Researcher: The target is an alpha/beta fold hydrolase from Streptomyces rimosus: MTAAHDIEDIRVVAPDGVEIAVRDHGGNGPALLLLHGAGRNLVDWELVGPLLAEGHRVVAMDLRGHGKSGGGDEPWTFEGAVADVGAVLEELGIAGAVVVGHSLGGMVAACCLEGLDGTLGAVNLDGHGMGRAEQYVGLDRGYVERRLGEVW

The starting design is a 66-residue minibinder: KKDYKIKLEVFVDKGGKERKINVTLYIKNIKNKKDLKKETKELLEIIVIVLKAMLGPEEIEIKIKD

Predicted structure:
């Protein structure tokens, strides 16, 4: 049984031509954009999405190089991921959202605060922030970007 | 108006084994302490829903510090 495939997925084309897979969980209220961790995909949010949609407008996406999203020709960067979030929100007509991310997705959510005007807030769940918190000392942004580029 | 960065340590006890999950809340455009409490509560409720769905609801006790 694959009840999850009953949800209509959307593809959004990022400015550089990469296609981003999006799952719209619907709902009414303040918007939430959900970002999975490294090596994962938007299916991680299948149980969470409908629950959150009871009080929010909820959207999940596959980060570039993950799930059913394309990867592009360039190494993975946080700036690229932030631009992808912007493209998704714009395509869906969402003027502002709280970005909620797990692990890698949490780091992207934090980056959206600086890089994307539509970010109303962010939740970083067990992710490593880049350039913001002392608790992430020893985790080099350049290192993270290189490792992700090598995998995808 | 002020922006807030709130760091939390969430303790999850599953099957007798406790795990620590670091959570950072980024809250923007707060006008006063009442708004801060309201927005923080809303984000915490989101976190609880996420953690219960990912880890299983019956075995989770969430303790929030600072």
């Amino acid at each position: 049984m694959t009840a999850a495939h009953d949800i209509e997925d959307i593809r959004v084309v990022a400015p550089d031509g990469v296609e981003i897979a999006v799952r719209d969980h619907g709902g009414n209220g303040p918007a939430l954009l959900l970002l999975h961790g490294a090596g994962r995909n938007l299916v991680d949010w299948e149980l969470v999405g409908p629950l959150l949609a009871e009080g929010h407008r909820v959207v999940a996406m596959d980060l570039r190089g993950h799930g059913k999203s394309g990867g592009g020709d360039e190494p993975w960067t946080f700036e690229g991921a932030v631009a992808d979030v912007g493209a998704v929100l714009e395509e869906l007509g969402i003027a502002g959202a709280v970005v909620v991310g797990h692990s890698l997705g949490g780091m992207v959510a934090a980056c959206c605060l600086e890089g994307l005007d539509g970010t109303l807030g962010a939740v970083n769940l067990d992710g490593h922030g880049m350039g913001r918190a002392e608790q992430y000392v020893g985790l080099d942004r350049g290192y993270v970007e290189r490792r992700l580029g090598e995998v995808w | 108006k002020k922006d807030y960065k709130i760091k939390l340590e969430v303790f999850v006890d599953k099957g007798g084994k406790e795990r620590k999950i670091n959570v950072t809340l980024y809250i923007k455009n707060i006008k006063n302490k009442k708004d801060l409490k309201k927005e923080t509560k809303e984000l915490l409720e989101i976190i609880v829903i996420v953690l219960k769905a990912m880890l299983g609801p019956e075995e989770i006790e969430i303790k929030i510090k600072d």

Where do they meet?

Modeller: The binder's second strand pairs with the target, with N22, T24 and Y26 making backbone hydrogen bonds to target D126, N124 and A122. Its helix covers a hydrophobic surface that includes target W45, V48, L52, V123 and L125. All structures and effects here come from computation, with nothing measured experimentally.

Researcher: Binder V50, in the helix, rests against target W45. What does V50I do?

Modeller: It is predicted to bind better and becomes the baseline. In a shifted pose, I50 keeps target W45 and also reaches V48, L52 and L125. The extra carbon probably fills hydrophobic space that valine leaves open.

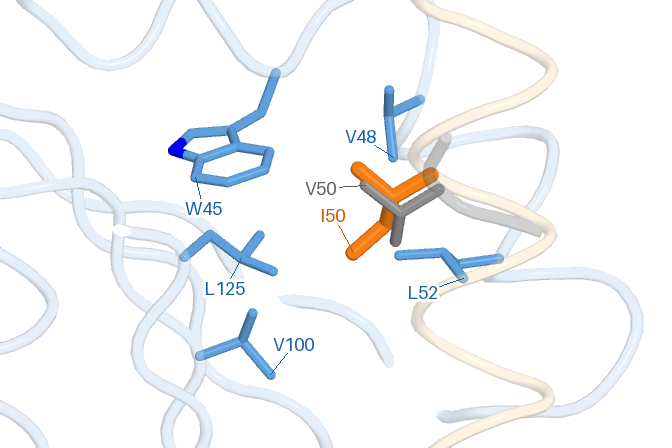
V50I with target W45, V48, L52 and L125, showing the old side chain in gray, the new in orange and target residues in blue. Dashes in these pictures mark polar contacts in a single prediction; the text goes by what most predictions agree on, which may be fewer bonds.

Researcher: What about K20E+T24V+I49L? Strand residue K20 grazes target G127 and H128, T24 pairs with target N124, and helix residue I49 touches target L52.

Modeller: Predicted binding is about the same, so the baseline stays. E20 brushes target R132, V24 keeps the backbone bond, and L49 meets target V48, L51 and L52. The wider contact brings no net gain in this combination.

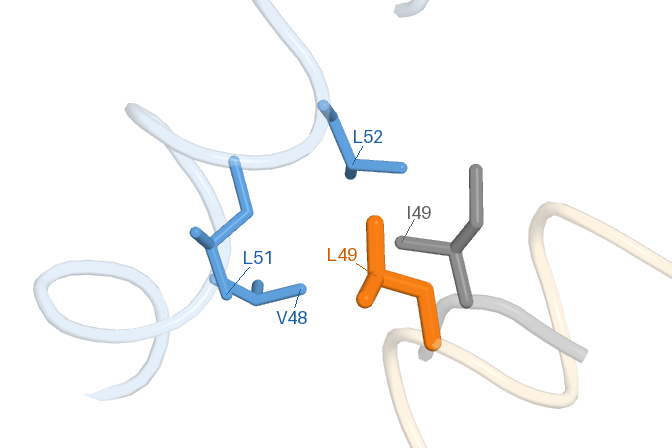
I49L with target V48, L51 and L52.

Researcher: On the strand, I21 lies against target G127. How does I21E fare?

Modeller: It is computed to be unfavorable. E21 hydrogen-bonds to the backbone of target H128 and touches M130, but that may not repay the cost of drawing a charge out of water.

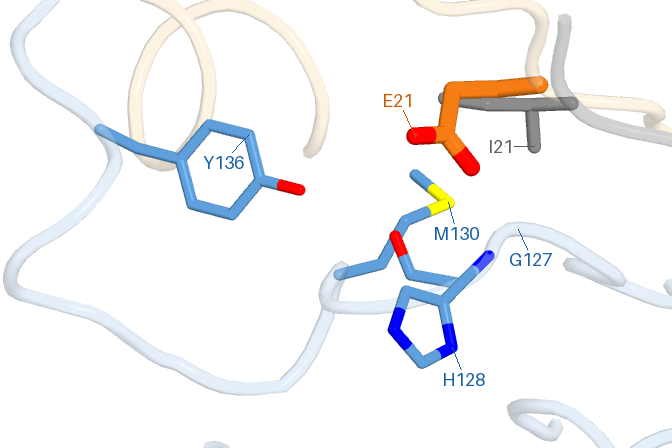
I21E with target G127, H128 and M130.

Researcher: The side chain of binder Y26 sits against target A110, L113 and A122. And Y26I?

Modeller: That design is predicted to bind far worse. I26 retains those neighbors and the backbone bond, so the contacts alone don't explain it. Perhaps the broad ring covers this patch more fully.

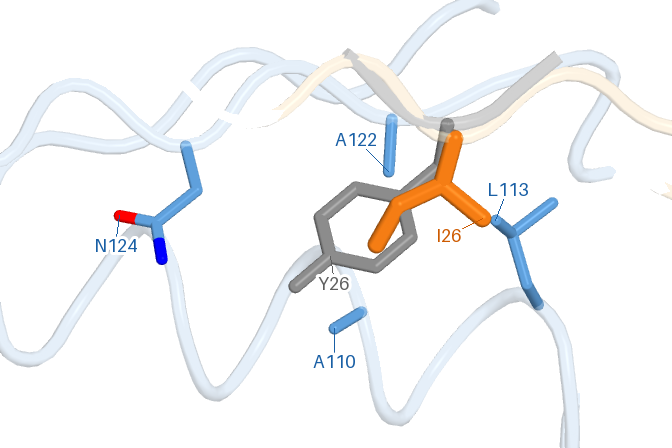
Y26I with target A110, L113 and A122.

Researcher: Binder N22 pairs with target D126 through the backbone. What happens with N22D?

Modeller: The mutation is computed to be roughly neutral and is not kept. D22 puts a negative charge near target D126, but the backbone bond survives and probably matters more.

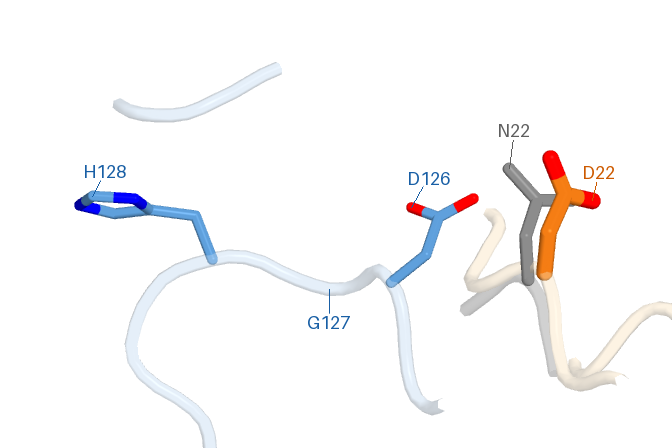
N22D with target D126, G127 and H128.

Researcher: In the helix, L43 contacts target V98 and V123. What does L43Y give?

Modeller: It is computed to be favorable and joins V50I in the baseline. Y43 has the same partners, while binder K28, in a loop, gains contact with target G121. The larger ring may fit this surface more snugly.

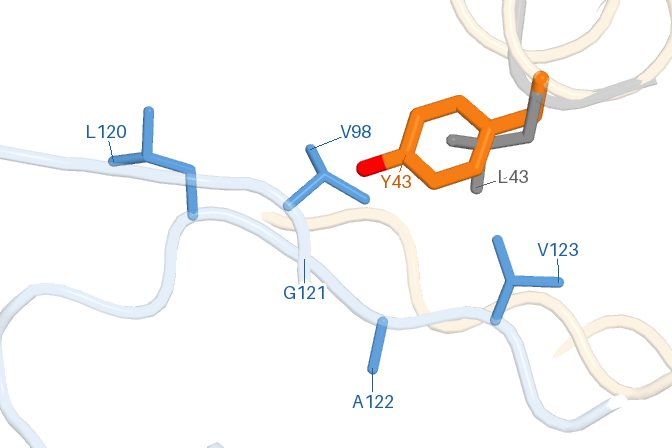
L43Y with target V98, G121 and V123.

Researcher: On this baseline, N22 still bonds to the backbone of target D126. How does N22D do here?

Modeller: It is predicted to bind about equally, so N22 stays. Again the backbone pairing persists despite the neighboring like charges.

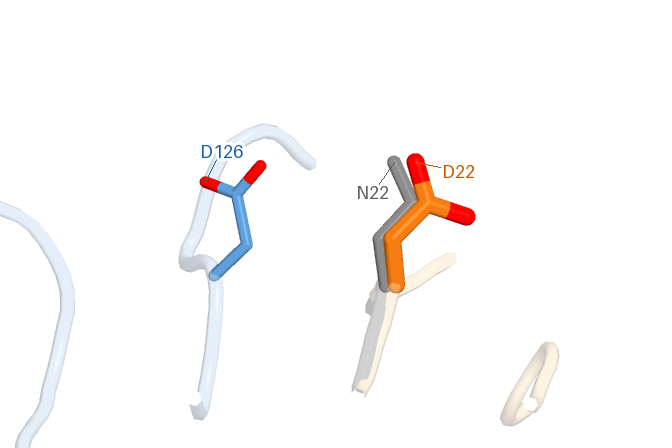
N22D with target D126.

Researcher: Helix residue L55 has no consistent contact with the target. What about L55H?

Modeller: Predicted binding hardly changes, and the baseline stands. H55 finds no lasting partner either, which likely explains the indifference.

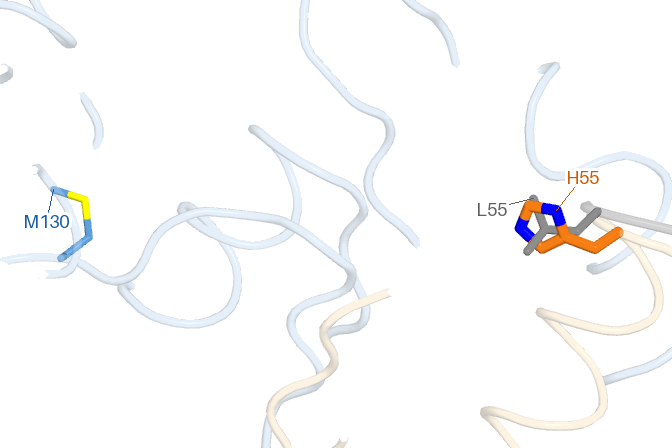
L55H with target M130.

Researcher: And N22R, at the position paired with the backbone of target D126?

Modeller: This is computed to be about neutral and is not carried forward. R22 keeps the pairing, adds a salt bridge to target D126 and leans on H128. Since neither charge makes much difference, the backbone seems to do the work here.

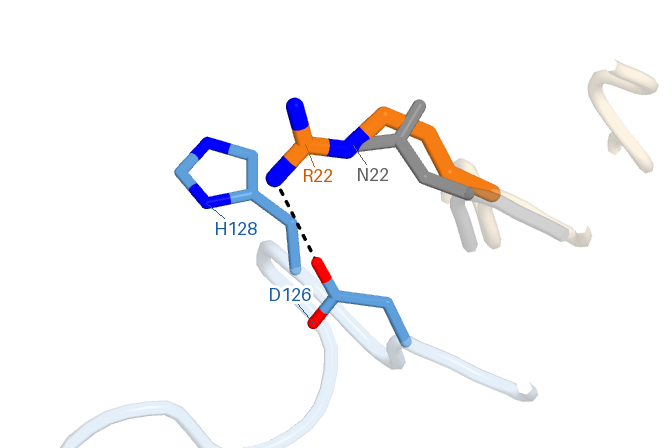
N22R with target D126 and H128.

Researcher: Along the strand, V23 touches target L125, T24 pairs with target N124, and L25 touches target V123. What comes of V23N+T24Q+L25F?

Modeller: The design is predicted to bind much worse. The old partners remain, N23 adds a hydrogen bond to the backbone of target D126, and Q24 adds one to target N124, but binder K28 loses target G121. A polar group against target L125 or crowding by binder F25 could be responsible, though the mutations cannot be separated.

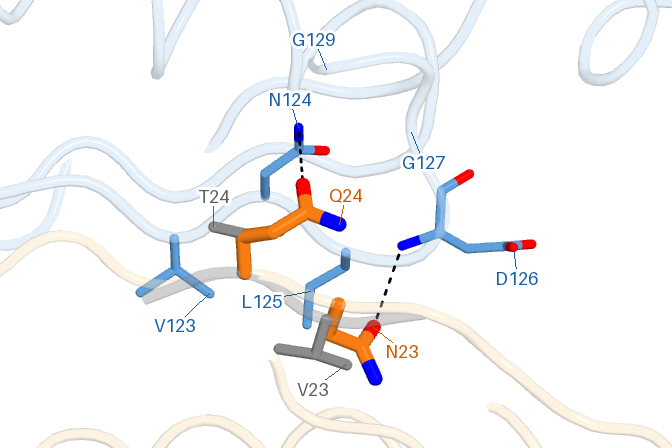
V23N and T24Q with target N124, L125 and D126.

Researcher: Binder I50 sits among target W45, V48, L52 and L125. What does I50R do?

Modeller: It is computed to be strongly unfavorable. R50 hydrogen-bonds to the backbone of target D44 and keeps W45 and L125, but loses V48 and L52. Binder I46 also trades target H56 for V100. A long, charged side chain probably suits this hydrophobic pocket poorly.

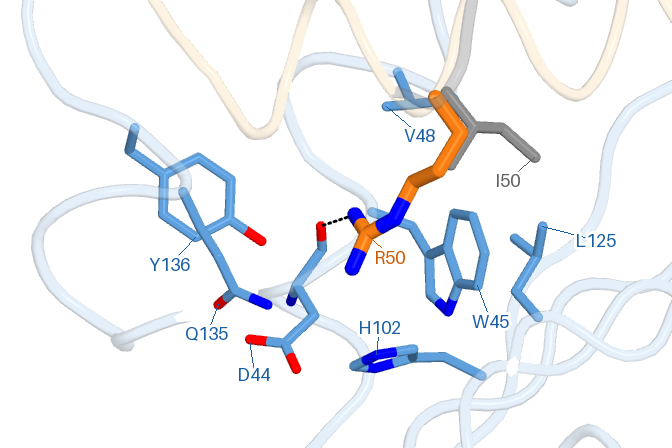
I50R with target D44, W45, V48 and L125.

Researcher: With Y43 in place, Y26 still covers target A110, L113 and A122. How does Y26I fare now?

Modeller: It is predicted to bind worse. I26 keeps the backbone bond but loses target A110, while binder K28 gives up target G121 and gains a backbone bond to L120. Isoleucine seems too short to replace the ring.

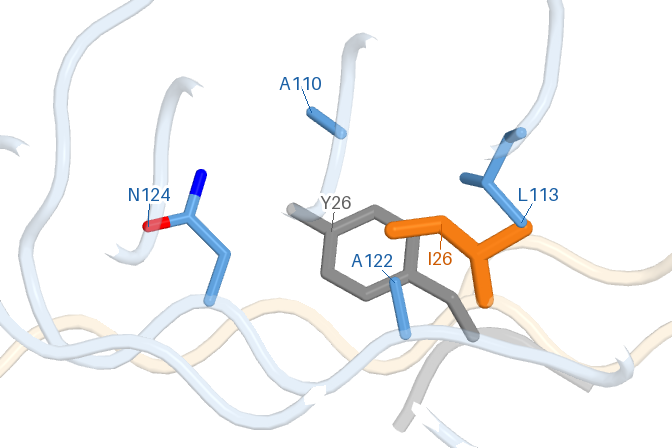
Y26I with target A110, L113 and A122.

Researcher: In the helix, Y43 meets target V98 and V123, I46 meets target L32 and H56, and A53 meets target V48. What about Y43V+I46V+A53L?

Modeller: Together they are computed to be highly unfavorable. No reliable binding arrangement emerges, so the new contacts are unknown. Shrinking two side chains while enlarging another may spoil the helix's fit, but no single mutation can be blamed.

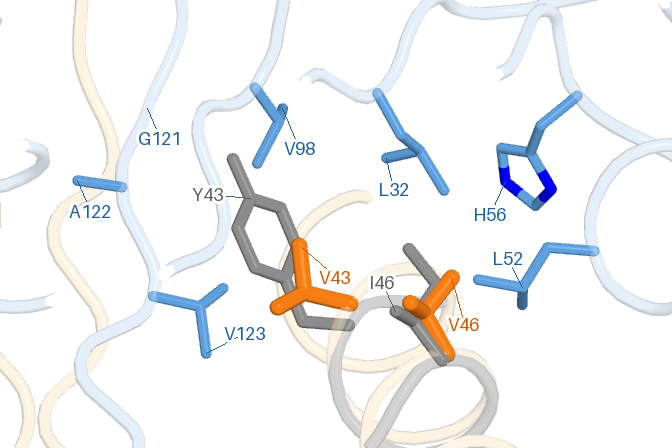
Y43V and I46V with target L32, H56, V98 and V123.

Researcher: What does L55T do, given that binder L55 lacks a regular target partner?

Modeller: The design is predicted to bind much like the baseline and is set aside. Threonine, like histidine, appears to stay out of the interface.

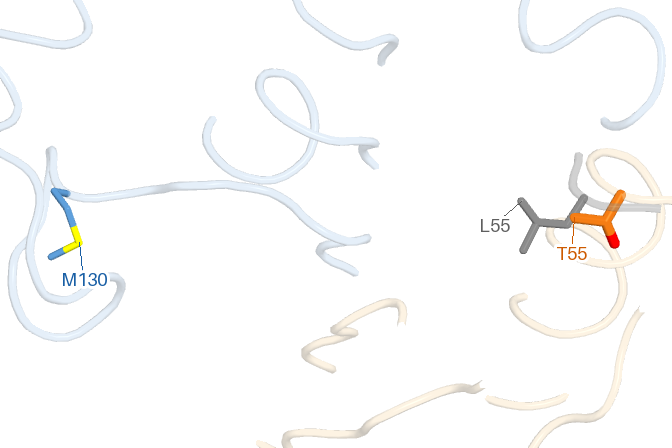
L55T with target M130.

Researcher: Strand residue R19 makes no persistent target contact. And R19H?

Modeller: Its computed effect is negligible, so R19 stays. H19 doesn't engage the target either, suggesting that the position contributes little.

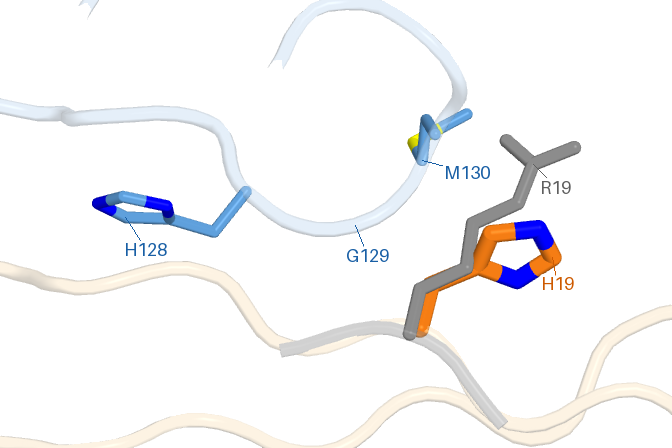
R19H with target H128, G129 and M130.

Researcher: Back in the helix, binder I50 contacts target W45, V48, L52 and L125. What comes of I50Q?

Modeller: The design is predicted to bind far worse than the baseline. Of those partners, Q50 keeps only target W45. As with arginine, the polar end of the side chain is probably a poor match for these hydrophobic surroundings.

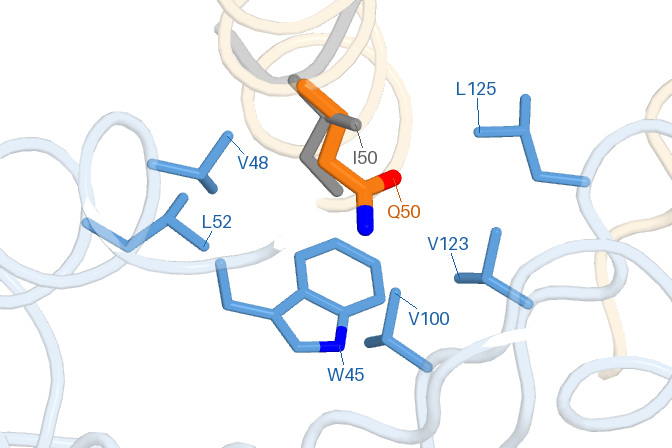
I50Q with target W45, V48, L52 and L125.

Researcher: What about D13W+N22D+I49T? D13, on the first strand, has no stable target contact, N22 pairs with target D126, and I49 touches target L51 and L52.

Modeller: This design is predicted to bind better, and all three mutations enter the baseline. W13 has no stable partner, D22 keeps its backbone bond beside the like charge of target D126, and T49 still touches target L51 and L52. These contacts don't explain the gain. N22D alone is computed to be neutral, which points to the other mutations or to the combination.

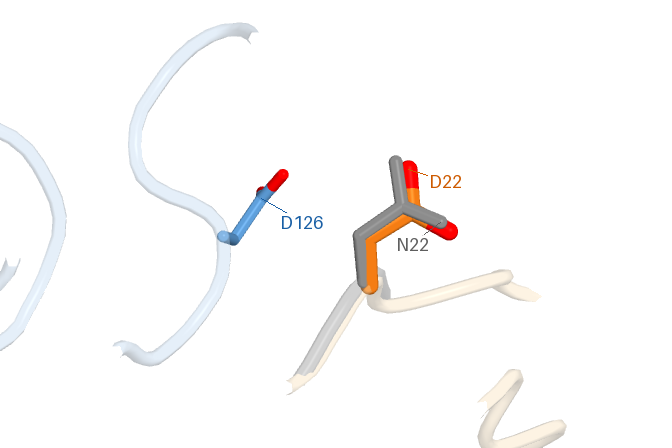
N22D with target D126.

Researcher: Binder Y26 remains against target A110, L113 and A122. What happens with Y26Q?

Modeller: It is predicted to bind far worse. Q26 holds the backbone bond to target A122, but its side chain lies only against L113. A flexible polar group probably cannot cover the patch as the ring does.

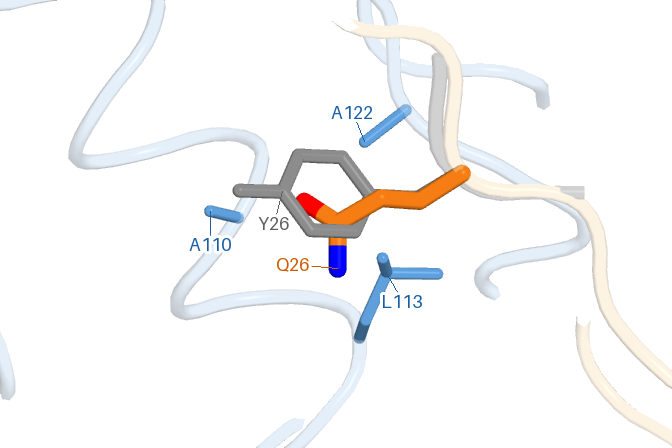
Y26Q with target A110, L113 and A122.

Researcher: Which design is best overall?

Modeller: The one carrying D13W+N22D+L43Y+I49T+V50I, which has a confidently modelled interface and is predicted to bind far better than the start: KKDYKIKLEVFVWKGGKERKIDVTLYIKNIKNKKDLKKETKEYLEIIVTILKAMLGPEEIEIKIKD

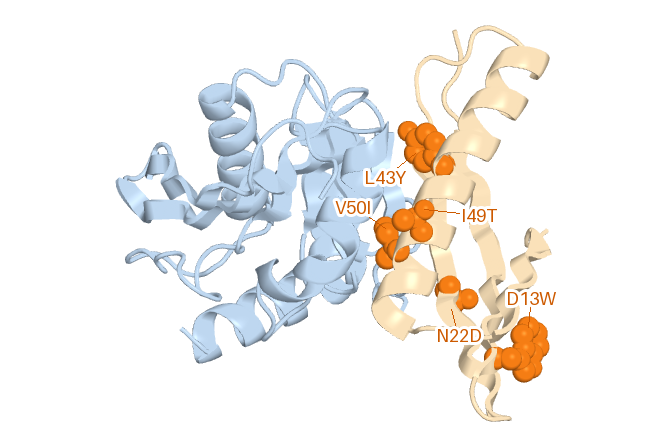
The final complex, with the target in pale blue, the binder in pale orange and side chains that differ from the start as orange spheres.

Researcher: What does this target want from a binder?

Modeller: The predictions favor a paired strand beside a largely hydrophobic helix face, although the pose shifts between designs, so the reasons remain inferences. At binder position 50 they favor isoleucine, reaching target W45, V48, L52 and L125. They favor tyrosine at 43, over target V98 and V123, and at 26, over target A110, L113 and A122. They also support keeping binder I21, and, on evidence from combined mutations only, V23, L25, I46 and the small A53.

Binder position 22 tolerates either charge with its backbone bond intact, and the substitutions at 19 and 55 matter little. The predictions disfavor polar or charged residues at 50, losing the ring at 26, and exchanging hydrophobic side chains for extra hydrogen bonds.